A minibinder against outer membrane protein W

A phenylalanine closes the chain of outer membrane protein W from Vibrio cholerae, and it marked one edge of the largely hydrophobic surface covered by a two-helix, 68-residue minibinder. The structures and changes in binding described here were all computed, not measured.

Target sequence: HQEGDFIVRAGIASVVPNDSSDKVLNTQSELAVNSNTQLGLTLGYMFTDNISFEVLAATPFSHKISTSGGELGSLGDIGETKHLPPTFMVQYYFGEANSTFRPYVGAGLNYTTFFDESFNGTGTNAGLSDLKLDDSWGLAANVGFDYMLNDSWFLNASVWYANIETTATYKAGADAKSTDVEINPWVFMIAGGYKF

Starting binder: GLEILKKLLEITLKGTKIGKKKLEKILEEAEKTDPEEAEMLEIVIEVVEIAIEDFEFQIEIVEEKIKA

Each variant was made from the running best, initially the starting binder, and all mutations were in the binder.

The first variant was Gly1Met/Ile61Ser. The N-terminal Gly1 had grazed target Trp137, and Ile61, in helix 2, had grazed target Leu84 and Thr113. One would have expected this variant to bind more weakly than the running best, and it was dropped. Met1 settled against target Trp137, but Ser61 made no lasting contact, and helix 2 lost packing against target Val8 and Phe115. Those losses may have outweighed the gain.

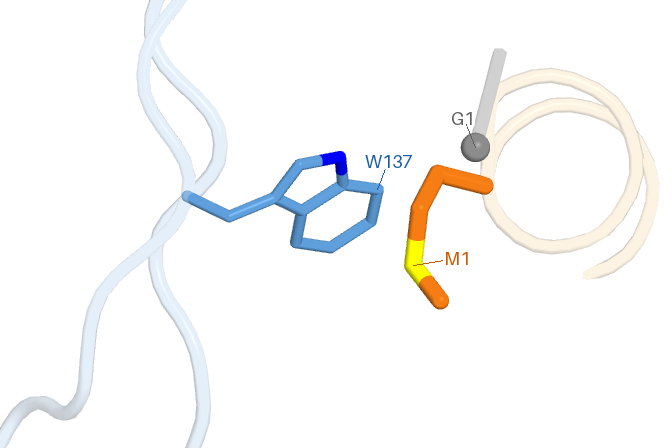
Gly1Met beside target Trp137, with the old side chain in gray, the new one in orange and the target in blue. These views use one predicted model apiece and draw its polar contacts as dashes; only those that persist from model to model count as bonds in the text.

In Leu8Phe/Glu29Gln/Asp54Tyr, Leu8 of helix 1 had rested on target Phe88, Glu29 had no steady partner, and Asp54 of helix 2 had skimmed target Ala57, Ala58, Thr59 and Leu84. Predicted affinity stayed about level, so the starting binder remained. Phe8 kept the same partner, while Tyr54 packed against the residues the aspartate had skimmed and hydrogen-bonded to the backbone of target Ala58. Contacts lost elsewhere perhaps offset this.

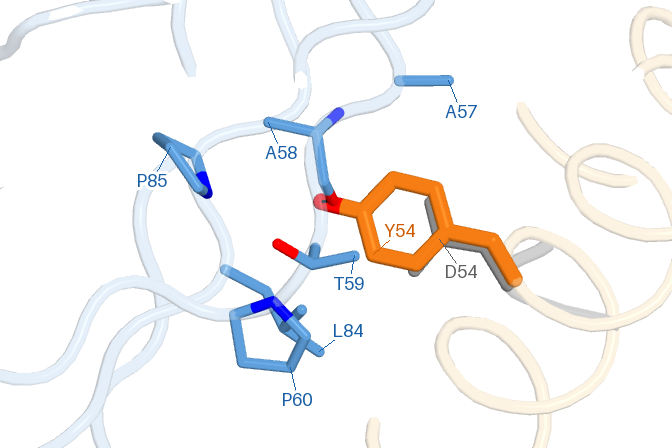
Asp54Tyr near target Ala57, Ala58, Thr59 and Leu84.

Asp54Lys/Gln58Lys replaced the same aspartate and its helical neighbor Gln58, which had lain against target Leu84 and Pro86. After these mutations, the binder was predicted to bind far more loosely, and they were discarded. It could not be placed reliably, so no new contacts could be assigned. Burying two positive charges against a mostly nonpolar patch was plausibly too costly.

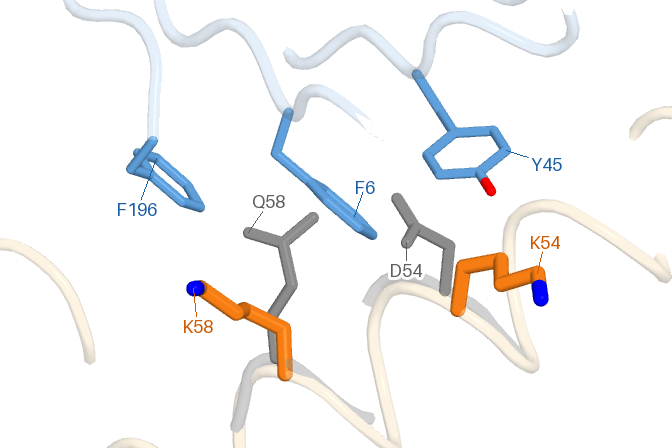
Asp54Lys/Gln58Lys, with the earlier binder overlaid on the new pose and target Phe6, Tyr45 and Phe196 drawn.

Next came Leu5Ala/Gly19Ala/Asp54Tyr. In helix 1, Leu5 had contacted target Phe88 and Tyr111, and Gly19 had scarcely reached target Phe6 and Phe196; Asp54 was still only lightly engaged. One would have expected tighter binding from this variant, which became the running best. Ala5 sat against target Tyr111 and Trp137, Ala19 against target Phe6 and Phe196, and Tyr54 against target Ala57, Ala58, Leu84 and Pro86. Alanine favors a helix more than glycine does, and its methyl group may have filled a gap at position 19, but no single mutation could be credited.

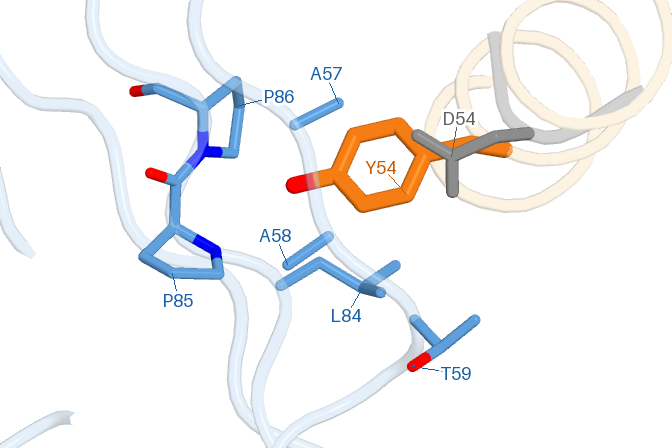
Asp54Tyr among target Ala57, Ala58, Leu84 and Pro86.

Lys22Val changed a helix 1 lysine that had leaned on target Phe6 and Phe196 and hydrogen-bonded to the latter's backbone. Modelled affinity was roughly retained, and the mutation was not kept. Val22 touched only target Phe196, while binder Ala19 exchanged that residue for target Leu43. The lysine's hydrogen bond therefore seemed dispensable.

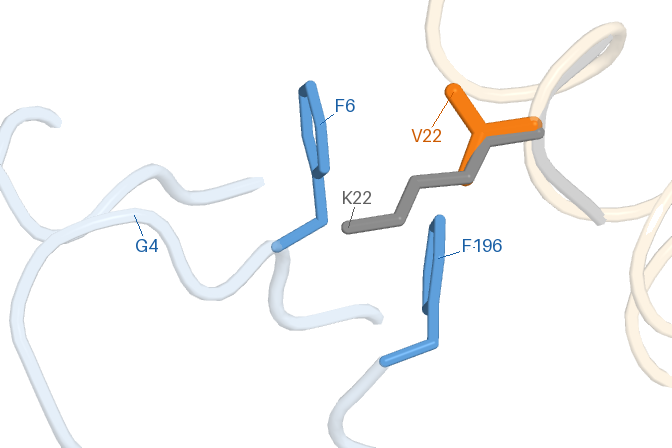
Lys22Val beside target Gly4, Phe6 and Phe196.

Tyr54Lys/Phe57Glu/Gln58Lys altered a cluster around target Leu84. Tyr54 had covered the patch just described, Phe57 had also reached target Phe115, and Gln58 had hydrogen-bonded to target Thr113 and the Leu84 backbone. Afterward, the binder was predicted to hold on far more loosely, and the variant was set aside. No dependable pose emerged, suggesting again that this patch tolerated added charges poorly.

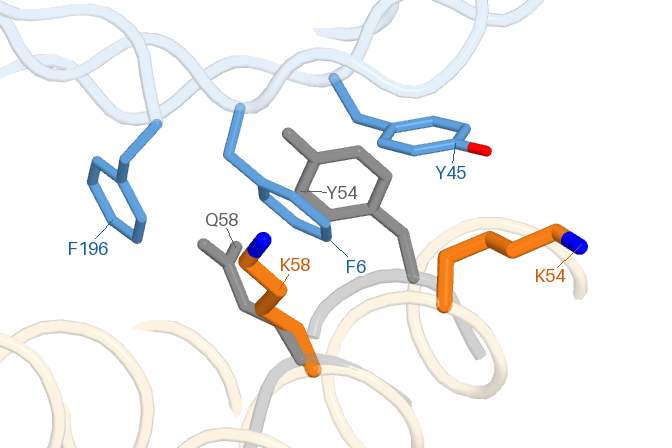
Gln58Lys and Tyr54Lys, with the earlier binder superimposed on the new pose and target Phe6, Tyr45 and Phe196 drawn.

Leu8Lys replaced a leucine that now lay against target Phe88 and Trp137. One would have expected this variant to bind about as tightly as the running best, which stayed in place. Lys8 merely brushed target Trp137. The position was probably exposed enough for a charge to avoid burial.

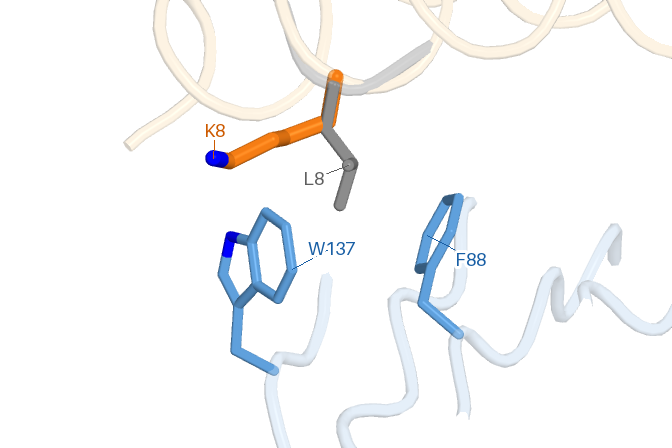
Leu8Lys near target Phe88 and Trp137.

Leu8Phe/Lys22Arg/Ala51Met changed that same leucine, the lysine on target Phe6 and Phe196, and a helix 2 alanine that had hardly reached target Leu41. Predicted affinity improved, and all three mutations were carried forward. Phe8 retained the leucine's partners, Arg22 added a hydrogen bond to the backbone of target Gly4, and Met51 stretched across target Leu41, Thr42 and Leu43. Flexible, nonpolar methionine probably filled space above that strand, while arginine could bridge two backbone sites, though their contributions were not separated.

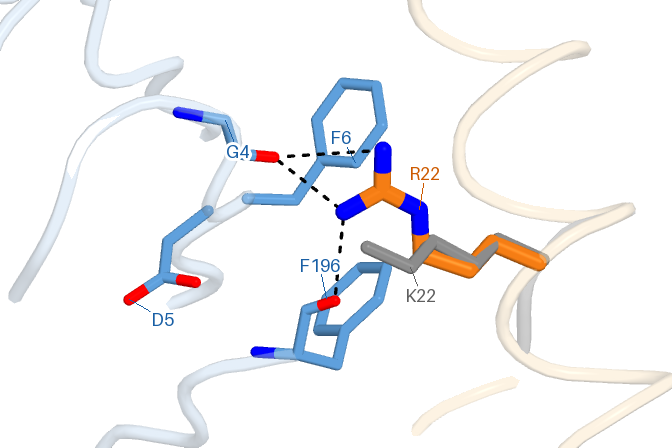
Lys22Arg beside target Gly4, Asp5, Phe6 and Phe196.

Arg22Lys/Tyr54Phe exchanged the arginine bridging target Gly4 and Phe196 and the tyrosine on target Ala57, Ala58, Leu84 and Pro86. After this pair, the binder was expected to bind more loosely, and neither mutation was kept. Lys22 lacked the bond to target Gly4, and Phe54 lay on target Leu41, Ala58, Thr59 and Pro60. Either the lost bond or the shifted ring could have been responsible.

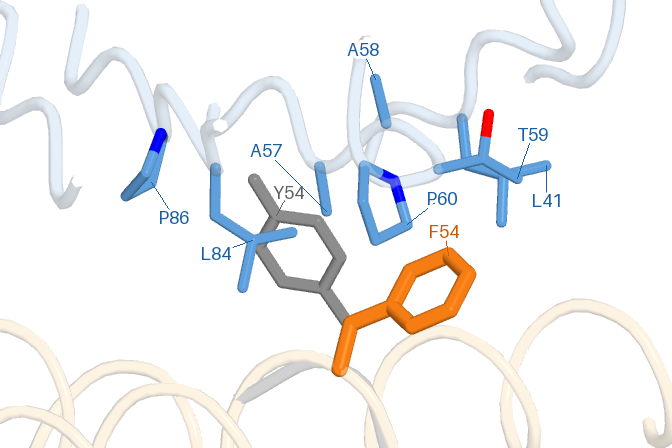
Tyr54Phe among target Leu41, Ala58, Thr59, Pro60, Leu84 and Pro86.

Arg22Lys/Met51Ala/Tyr54Asp restored three starting residues, replacing the bridging arginine, the methionine along target Leu41 to Leu43, and the tyrosine beside target Leu84. One would have expected weaker binding, and the running best stood. The bond to target Gly4 disappeared again, and Ala51 and Asp54 made only glancing contact, consistent with a benefit from nonpolar bulk on this part of helix 2.

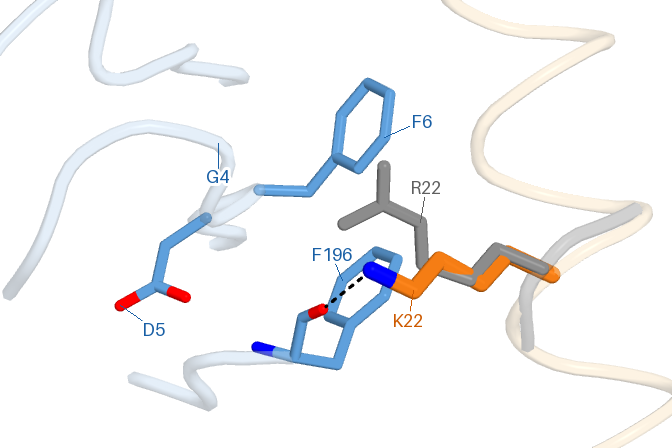
Arg22Lys near target Gly4, Asp5, Phe6 and Phe196.

Thr12Ser/Gln58Gly shortened a side chain on each helix. Thr12 had met target Val55 and Phe88, while Gln58 had engaged target Leu84, Pro86 and Thr113. Computed affinity improved slightly, making this the running best. Both new residues made little contact, but binder Leu9 gained target Pro86, and binder Lys65 hydrogen-bonded to target Thr113. Smaller side chains may have let the helices settle differently, although the contacts did not clearly explain the gain.

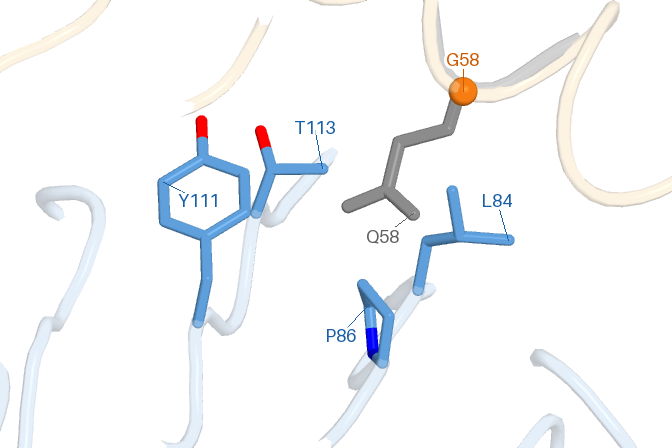
Gln58Gly beside target Leu84, Pro86, Tyr111 and Thr113.

Leu9Phe/Ile18Met/Arg22Lys lay wholly in helix 1, where Leu9 had touched target Pro86, Ile18 had touched target Phe6, and Arg22 had bridged target Gly4 and Phe196. After these mutations, the binder was predicted to bind much as before, and they were not adopted. Phe9 additionally reached target Leu84 and Tyr111, whereas Met18 loosened its contact and Lys22 lost the bond to target Gly4. Gains and losses may have cancelled.

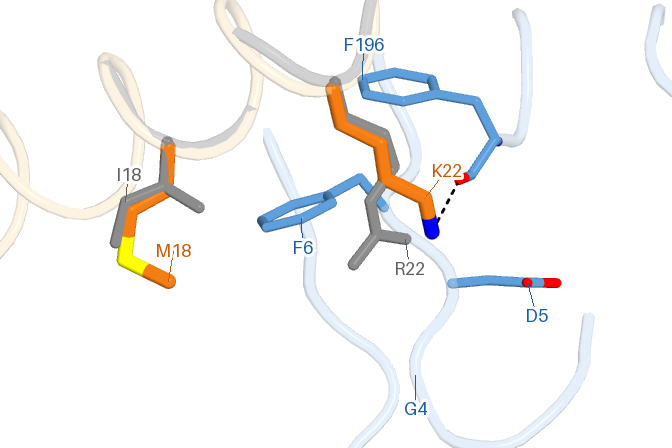
Arg22Lys and Ile18Met near target Gly4, Asp5, Phe6 and Phe196.

In Ala19Ile/Ile26Trp/Val44Phe, Ala19 had nestled among target Phe6, Leu43 and Phe196, Ile26 had met target Phe196, and Val44 of helix 2 had met target Trp153 and Tyr194. One would have expected far weaker binding, and the variant was dropped. Yet Ile19 kept its partners, Trp26 hydrogen-bonded to target Tyr194, and Phe44 added target Val8 and Gly193. Three enlargements together may have displaced helix 1, since binder Gly1 and Ile4 lost target Trp137 and binder Ile18 lost target Phe6.

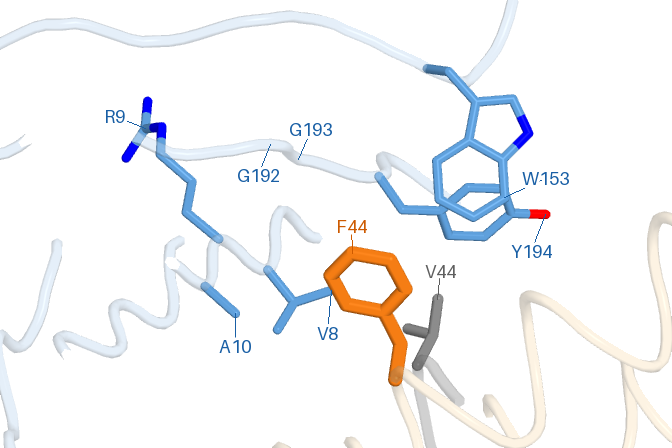
Val44Phe among target Val8, Trp153, Gly193 and Tyr194.

Leu23Tyr/Met40Val/Lys65Tyr involved both ends of the interface. Leu23 had rested on target Tyr194 and Phe196, and Met40 on target Trp153. Lys65 had formed a salt bridge with target Asp135 and hydrogen bonds to target Thr113 and the Phe114 backbone. Predicted affinity fell sharply, and the running best was unchanged. With the pose uncertain, crowding at position 23, reduced packing at 40 and loss of the salt bridge all remained possible causes.

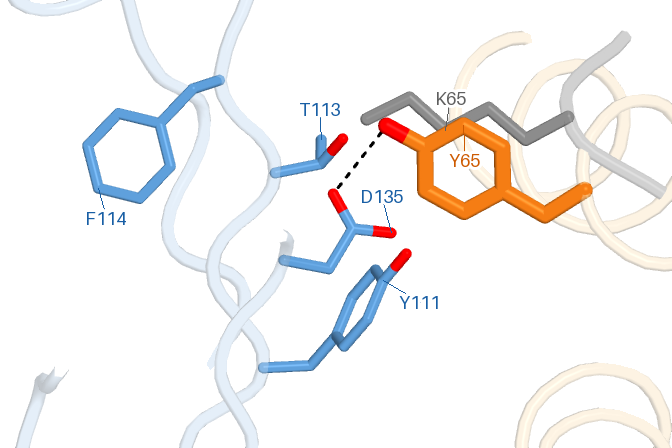
Lys65Tyr near target Tyr111, Thr113, Phe114 and Asp135.

Tyr54Leu replaced the ring lying on target Ala57, Ala58, Leu84 and Pro86. After this mutation, the binder was predicted to bind slightly more tightly, and it became the running best. Leu54 contacted target Ala58 and Thr59, while binder Phe55 regained target Ala57. A more compact nonpolar side chain apparently suited the junction of strand and loop, perhaps by leaving its neighbor room.

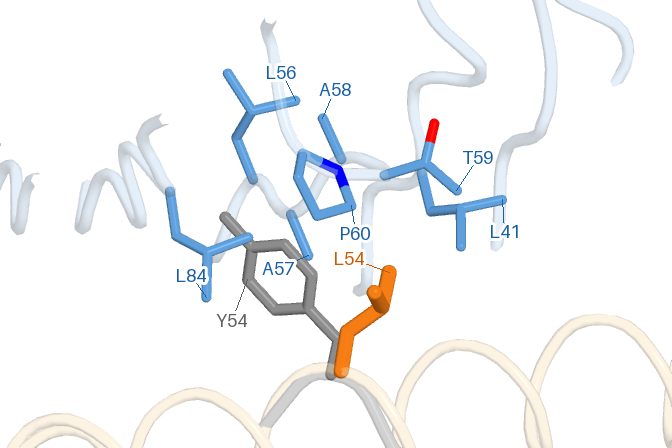
Tyr54Leu among target Ala57, Ala58, Thr59 and Leu84.

That variant was the best overall, with a confidently modelled interface and far better predicted binding than the start. It carried Leu5Ala, Leu8Phe, Thr12Ser, Gly19Ala, Lys22Arg, Ala51Met, Asp54Leu and Gln58Gly.

Final binder: GLEIAKKFLEISLKGTKIAKKRLEKILEEAEKTDPEEAEMLEIVIEVVEIMIELFEFGIEIVEEKIKA

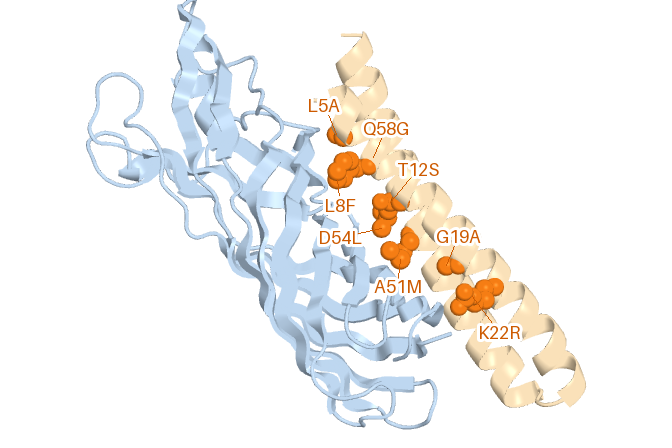
The final complex, with the target in pale blue, the binder in pale orange and side chains that differ from the start as orange spheres.

The predictions favored a nonpolar face sized to fit the target's strands. At its center, they favored methionine at binder position 51 over target Leu41 to Leu43, and leucine at 54 against target Ala58 and Thr59. Small residues sufficed at binder positions 5, 12 and 58, and position 8 was permissive. The target's aromatic group of Phe6, Trp153, Tyr194 and Phe196 was met by binder Ala19 and medium-sized hydrophobic residues at 23, 26, 40 and 44. Polar contacts lay at the edges, where binder Arg22 reached the target backbone and binder Lys65 paired with target Asp135. Most of these preferences came from combined mutations, as did the things to avoid: clustered charges at binder positions 54, 57 and 58, simultaneous enlargement of 19, 26 and 44, and replacing Leu23, Met40 and Lys65 together.